# Nanobody substitutions against a helix-turn-helix protein

The target is a helix-turn-helix protein from Lachnospiraceae, or possibly one domain of it.

Target sequence: MEESGGTTEKIGERIYKQRKRKRLTQQELADKMYIPKSTISAYENNKVDIKGSVITELSRHLETTPNYLLGYETSNNSFVNEALELLQSIKDEKVQEILIVQIKTITNKLEDTEERRRLHG

Starting nanobody, numbered sequentially: QVQLVESGGGSAQPGGSLRLSCAVSGSISNLRAVGWFRQAPGKQRELVARIFALLDVPNYADSVKGRFTISRDNGWNTVYLQSNSLKPEDSAVYYCNVAKRIGGTLETENYWGQGTQVTVSS

Structure prediction before any mutation:
């Protein structure tokens, strides 16, 4: 299978990747979800459409998101995407708290500046 | 939270039939499966048949495939087991089971009925 960068990747490939990341067999995933193993196989091979409720359960058990599985990206801002990746890597609760305070301070200053510009005009 | 009451057990001749019923009362939110397990004296409780709620599909033990049929009403308030071509080895106490996801987790909570005896004589 020759695919460049995953741009033609379908939901089945994303399910497979996340199942392998979790080190689960198809049978183990099927057992956790209370569905037949053959259904997991059909999903991973893109043979059947997947109900929204099943996508939700897959996301839960594979510890991923419906957006990732569906290939739905919010492409509005690369800054936001990079920030999310960085923030997700920070596990220390005290560091998290400091960062939130700093972001709030910056956001408040930007809001104050924007309000003054509007009032000045 | 969930209460289960079995009925329909009893005695049968080999090759005969019984229809088991389970009345399910209480909340069925987060339902994963409903079904039947059985336990013969000195043996471990084993799956007989269940319905996976997410896709509404049955799952049978190999020992009963083709002989037993599980079904339910539209509201998941009654679960049935039609047991045909009964054999002496089907003799056991049959338990109704409901499996539910514990809200906010991925863990499963199981609810059991009191059981109903099925005896297949020779």
């Amino acid at each position: 299978m020759e695919e460049s960068g995953g741009t033609t990747e379908k939901i089945g490939e994303r399910i497979y990747k996340q199942r392998k990341r979790k080190r689960l067999t198809q049978q183990e995933l099927a057992d956790k979800m209370y569905i037949p193993k053959s259904t997991i196989s059909a999903y991973e091979n893109n043979k059947v459409d997947i109900k929204g409720s099943v996508i939700t359960e897959l996301s839960r058990h594979l510890e991923t998101t419906p957006n990732y599985l569906l290939g739905y990206e919010t492409s509005n801002n690369s800054f936001v995407n990079e920030a999310l990746e960085l923030l997700q890597s920070i596990k220390d609760e005290k560091v998290q708290e400091i960062l939130i305070v700093q972001i709030k301070t910056i956001t408040n200053k930007l809001e104050d500046t924007e309000e003054r510009r509007r009032l000045h005009g | 939270q969930v209460q289960l009451v079995e009925s329909g057990g009893g005695s049968a001749q080999p090759g005969g039939s019984l229809r088991l019923s389970c009345a399910v009362s209480g909340s069925i939110s987060n339902l994963r499966a409903v079904g039947w397990f059985r336990q013969a004296p000195g043996k471990q409780r084993e799956l007989v048949a269940r319905i996976f709620a997410l896709l509404d599909v049955p799952n049978y033990a190999d020992s009963v495939k083709g002989r037993f049929t599980i079904s339910r009403d539209n509201g998941w308030n009654t679960v049935y087991l039609q047991s045909n071509s009964l054999k002496p080895e089907d003799s056991a106490v049959y338990y109704c089971n409901v499996a539910k996801r514990i809200g906010g987790t991925l863990e499963t909570e199981n609810y059991w009925g009191q059981g109903t005896q099925v005896t297949v004589s020779s």

All structures here are computed, and every effect on binding is a prediction that no experiment has tested.

## Around the target's Tyr34 and Ile35

Trial 1, Ala99Asn in the binder's CDR3, scores far below the starting design, which is the reference. Ala99 only grazes the target's Tyr34, and the variant cannot be placed reliably on the target. A larger, polar side chain may fit poorly here, though so slight a contact does not explain the drop.

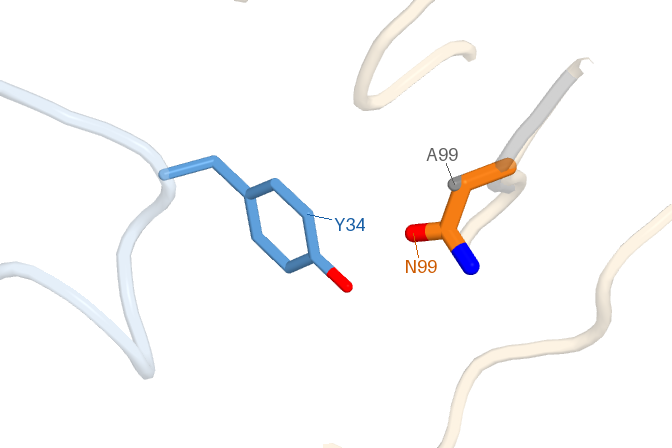
Ala99Asn overlaid on the reference pose near the target's Tyr34, with the old side chain gray, the new one orange and target residues blue. These views use one predicted model apiece and draw its polar contacts as dashes; the description keeps to bonds found in a majority of the models.

Trial 2, Leu54Ser in CDR2, is predicted to be very harmful. The leucine lies against the target's Ile35, Val54 and Glu57, while the serine variant finds no dependable binding position. Small, polar serine probably cannot cover that largely hydrophobic patch.

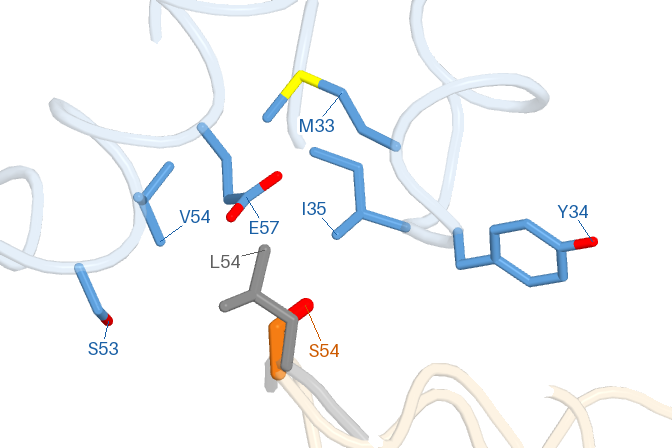
Leu54Ser overlaid on the reference pose, with the target's Ile35, Val54 and Glu57.

Trial 3 combines Leu54Phe, Leu55Ile and Leu106Ile, and ranks much lower than the reference. Leu54 and Leu55 share the target's Ile35, and Leu106 in CDR3 rests on its Arg60 and His61. All three replacements are hydrophobic, yet the variant's placement is uncertain. Shape may therefore matter, although no single substitution can be blamed.

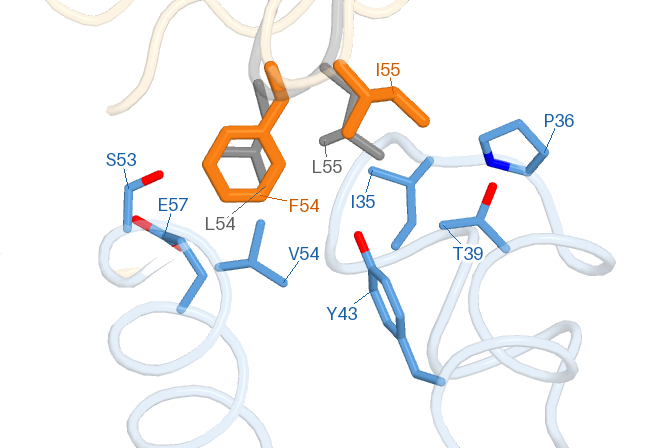
Leu54Phe and Leu55Ile near the target's Ile35, Pro36, Val54 and Glu57.

Trial 4, Phe52Tyr in CDR2, comes out ahead in the prediction and becomes the reference. Both rings lie along the target's loop of Tyr34, Ile35 and Pro36. Tyrosine keeps the aromatic surface and adds a hydroxyl, but no new hydrogen bond appears, so the contacts leave the gain unexplained.

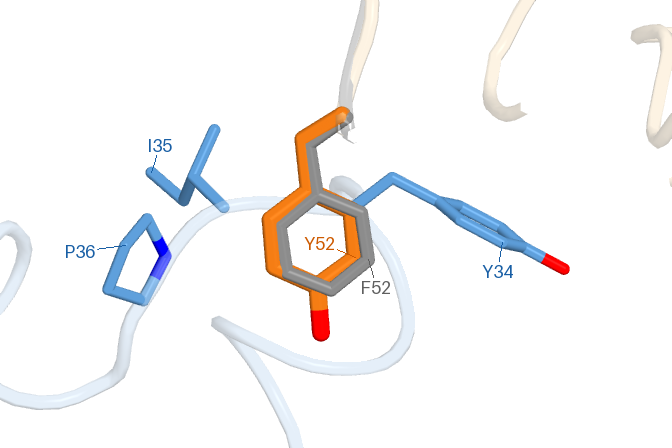
Phe52Tyr beside the target's Tyr34, Ile35 and Pro36.

## The target's loop and the helix carrying Glu57

Trial 5 makes Leu55Val, Val57Ile and Arg101Gln, and scores above the reference. The binder's Val55 and Ile57 keep their predecessors' contacts with the target's Ile35 and Pro36, respectively. Arg101 sat close to the target's Arg60, pairing two positive charges, whereas neutral Gln101 just brushes the target's Glu57 and Arg60. The binder's Arg32, in CDR1, also gains a salt bridge to Glu57. Better charge matching is a plausible cause, but the substitutions are not tested separately. All three carry forward.

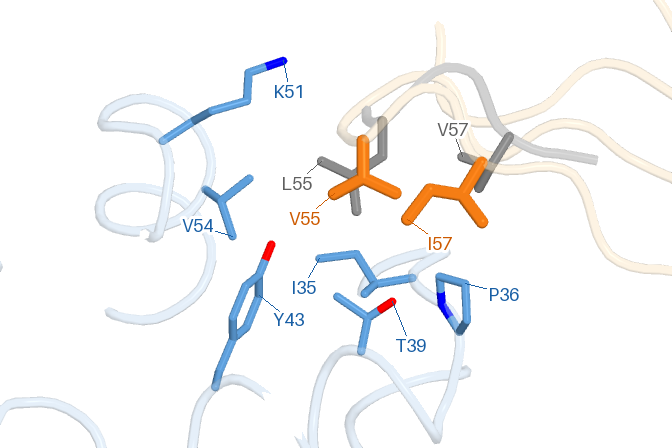
Leu55Val and Val57Ile near the target's Ile35 and Pro36.

Trial 6, with Arg50Gly, Ile57Tyr and Leu106Tyr, falls far behind in the prediction. In the reference, Arg50 lightly touches the target's Tyr34, Ile57 meets its Pro36, and Leu106 meets its Arg60 and His61. The variant yields no trustworthy arrangement. Either new ring could crowd the interface, or glycine could loosen CDR2.

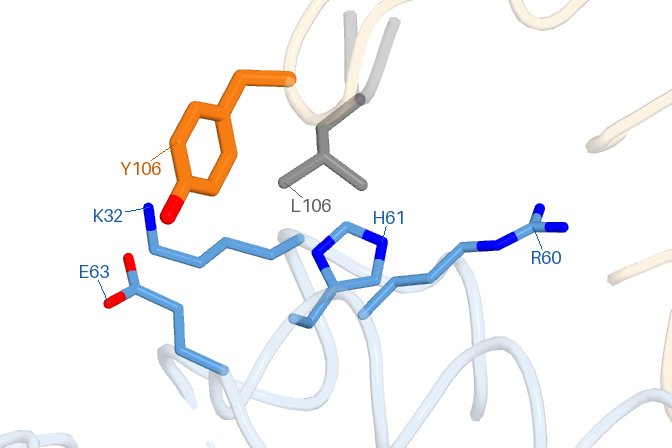
Leu106Tyr overlaid on the reference pose, near the target's Arg60 and His61.

Trial 7 introduces Leu54Ile, Leu106Tyr and Thr108Val, and ranks much lower. Leu54 sits against the target's Ile35 and Glu57, with a backbone hydrogen bond to its Lys51. Ile54 loses that bond and only skims the patch, perhaps because isoleucine branches closer to the backbone. Tyr106 still reaches the target's Arg60 and His61, while Val108 touches its Tyr34 without threonine's hydrogen bond. The looser fit at binder position 54 is a reasonable suspect, though it is not isolated.

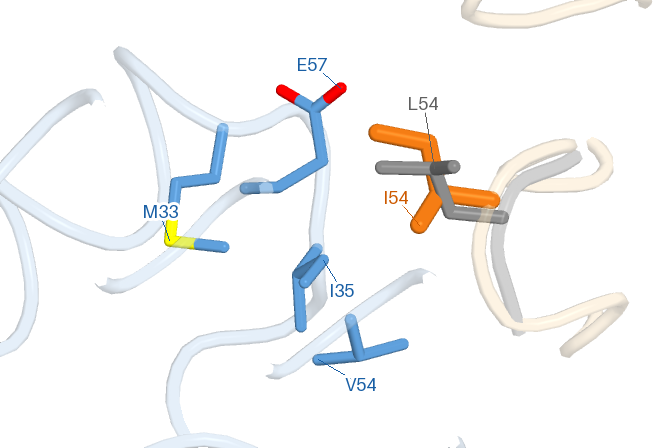
Leu54Ile among the target's Met33, Ile35, Val54 and Glu57.

Trial 8, Arg50Trp alone, is predicted to be strongly harmful. Arg50 has only marginal contact with the target's Tyr34, yet the tryptophan variant has no convincing placement. Arginine may help support the neighboring binder residues, a role that target contacts would not reveal.

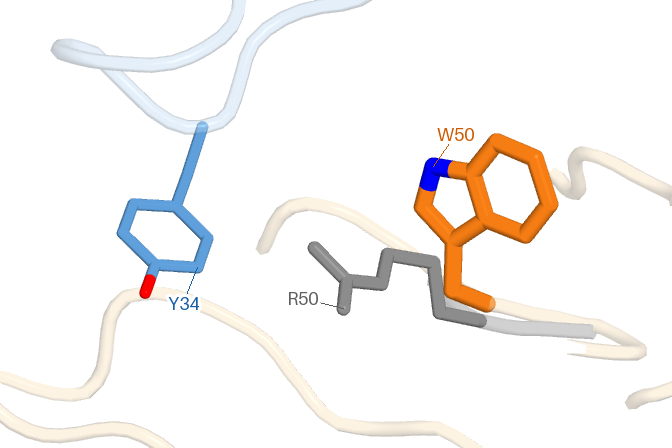
Arg50Trp overlaid on the reference pose, beside the target's Tyr34.

Trial 9 brings together Arg32Tyr, Val55Leu and Leu106Ile, and scores far below the reference. Arg32 lies against the target's Tyr34 and pairs with its Glu57, Val55 touches its Ile35, and Leu106 touches its Arg60 and His61. How the variant would sit is unresolved. Tyrosine cannot form the salt bridge, and leucine at 55 was tolerated earlier, so suspicion falls more on positions 32 and 106.

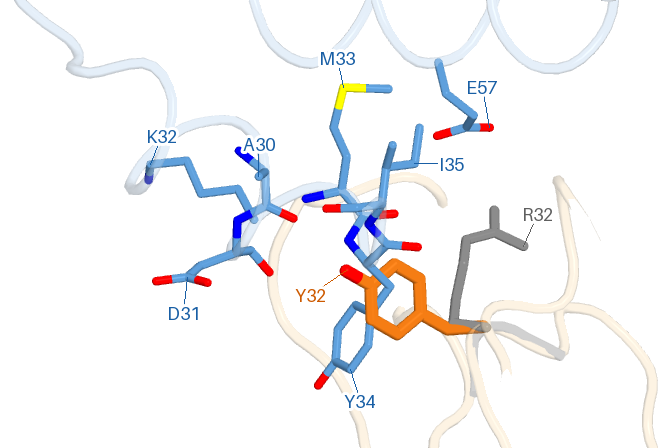
Arg32Tyr overlaid on the reference pose, near the target's Tyr34 and Glu57.

## CDR3 and the target's Arg60

Trial 10, Gly104Gln with Leu106Thr, is predicted to be helpful. Gly104 had no consistent target contact, whereas Gln104 hydrogen-bonds to the target's Arg60, including through a backbone interaction. The smaller Thr106 keeps leucine's contacts with the target's Arg60 and His61. The binder's Gln101 also gains a hydrogen bond to the target's Glu57, and its Arg32 now rests against that glutamate. Neutral polar groups seem to suit this charged surface, though the credit cannot be divided. Both substitutions join the reference.

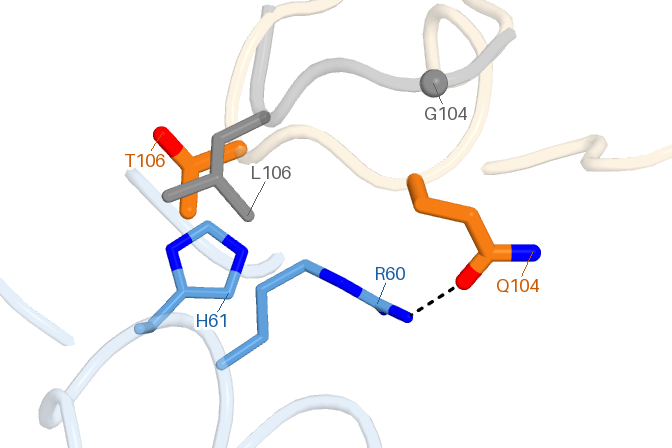
Gly104Gln and Leu106Thr beside the target's Arg60 and His61.

Trial 11 applies Arg32Gln, Leu54Glu and Val55Tyr, and ranks far lower, without a reliable position on the target. Glutamine removes the charge that paired Arg32 with the target's Glu57. Glu54 would bring a negative charge to the target's Ile35, Val54 and Glu57, and Tyr55 adds bulk where valine met Ile35. Any of these could contribute.

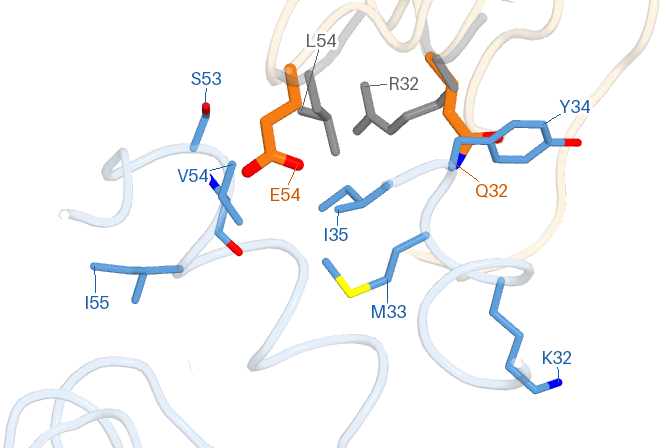
Leu54Glu and Arg32Gln overlaid on the reference pose, near the target's Tyr34, Ile35 and Val54.

Trial 12, Gln101Pro with Thr108Ile, comes out about level in the prediction, and the reference is kept. Pro101 gives up the hydrogen bond to the target's Glu57 and makes no lasting contact. Ile108 stays against the target's Tyr34 but cannot hydrogen-bond to it. Neither bond appears essential, unless the substitutions have offsetting effects.

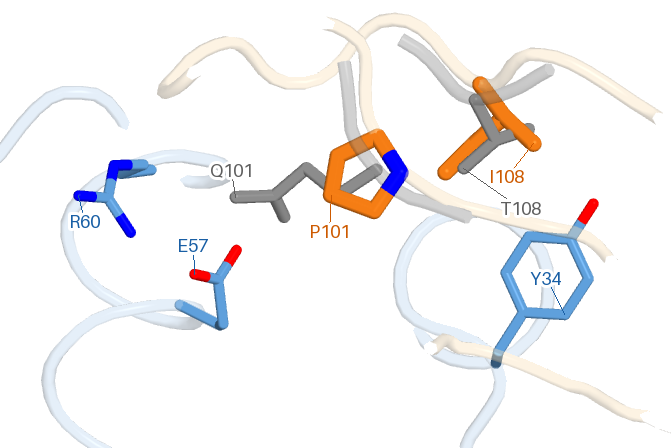
Gln101Pro and Thr108Ile with the target's Tyr34, Glu57 and Arg60.

## Between the target's Tyr34 and Glu57

Trial 13 pairs Tyr52Gly with Thr106Tyr and scores far below the reference. Tyr52 covered the target's Tyr34, Ile35 and Pro36, while glycine retains only faint contact with Tyr34. Tyr106 adds contact with the target's Glu57 and a hydrogen bond to its Arg60, and the binder's Arg50 and Asn59 now meet Tyr34 and Pro36, respectively. However, the binder's Arg32 and Gln101 each lose an interaction with Glu57. The new contacts apparently cannot offset these losses and the missing ring.

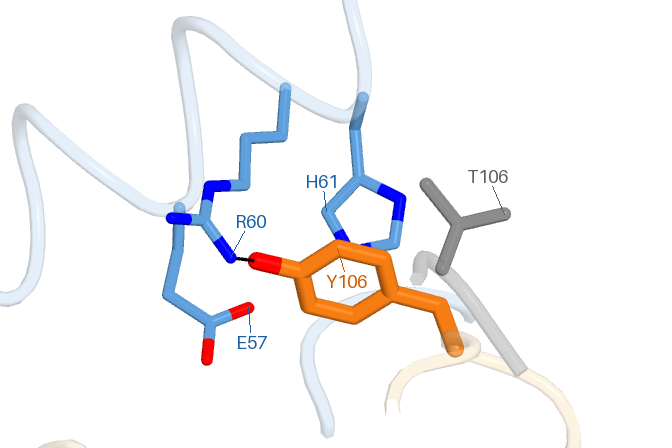
Thr106Tyr beside the target's Glu57, Arg60 and His61.

Trial 14, comprising Arg32Lys, Arg50Lys and Ala99Glu, lands far behind in the prediction. Lys32 still touches the target's Tyr34 but loses the salt bridge to its Glu57, and Lys50 has no persistent target contact. Glu99 adds a hydrogen bond to Tyr34. Elsewhere, the binder's Ile57 shifts from the target's Pro36 to its Thr39, Gln101 loses its bond to Glu57, and Gln104 loses the backbone bond to Arg60. One new bond seems a poor trade for this wider disturbance.

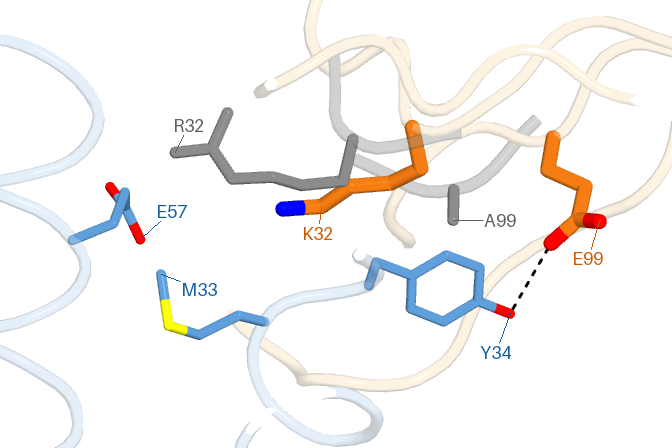
Arg32Lys and Ala99Glu near the target's Met33, Tyr34 and Glu57.

Trial 15, Arg32Lys with Thr108Met, ranks much lower. Here Lys32 keeps the salt bridge to the target's Glu57 but no longer lies against that residue. Met108 touches the target's Tyr34 without a hydrogen bond, a loss tolerated in trial 12. The binder's Gln101 switches its bond from Glu57 to the target's Arg60, while Gln104 loses a bond to Arg60 and Thr106 loses contact with it. Arginine's broad, flat tip may organize this region better than lysine does, though methionine could also be responsible.

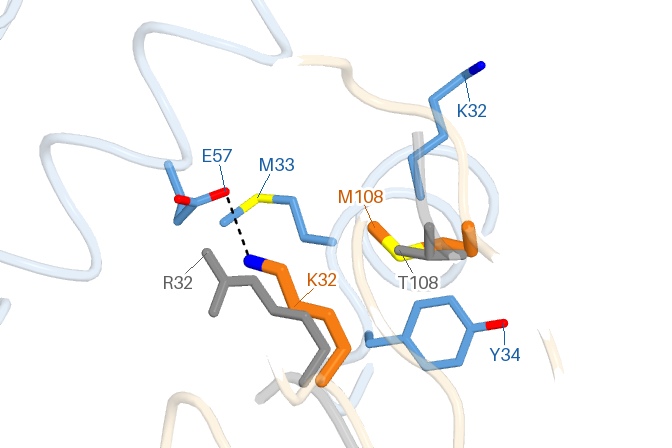
Arg32Lys and Thr108Met near the target's Tyr34 and Glu57.

## The interface as a whole

The best design is the reference from trial 10, carrying Phe52Tyr, Leu55Val, Val57Ile, Arg101Gln, Gly104Gln and Leu106Thr. It scores far above the start, and its predicted interface is moderately confident.

Final sequence: QVQLVESGGGSAQPGGSLRLSCAVSGSISNLRAVGWFRQAPGKQRELVARIYALVDIPNYADSVKGRFTISRDNGWNTVYLQSNSLKPEDSAVYYCNVAKQIGQTTETENYWGQGTQVTVSS

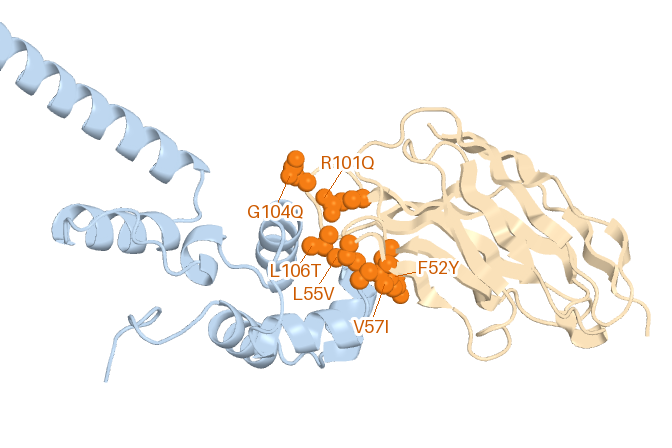
The whole final complex, with the target pale blue, the binder pale orange and side chains that differ from the start as orange spheres.

Over the target's Tyr34, Ile35 and Pro36, the predictions favor an aromatic ring at binder position 52, preferably tyrosine, and aliphatic residues at 55 and 57. They favor leucine at 54, against the target's Ile35, Val54 and Glu57, and arginine at 32, spanning its Tyr34 and Glu57. Near the target's Arg60 and His61, they favor neutral polar residues: glutamine at 101 and 104, and threonine at 106. Positions 101 and 108 appear to allow some variation.

The predictions argue against serine at 54, asparagine at 99 and tryptophan at 50, each tested alone. Evidence from combined substitutions also discourages replacing Arg32, removing the ring at 52, placing tyrosine or isoleucine at 106, and keeping a positive charge at 101 beside the target's Arg60.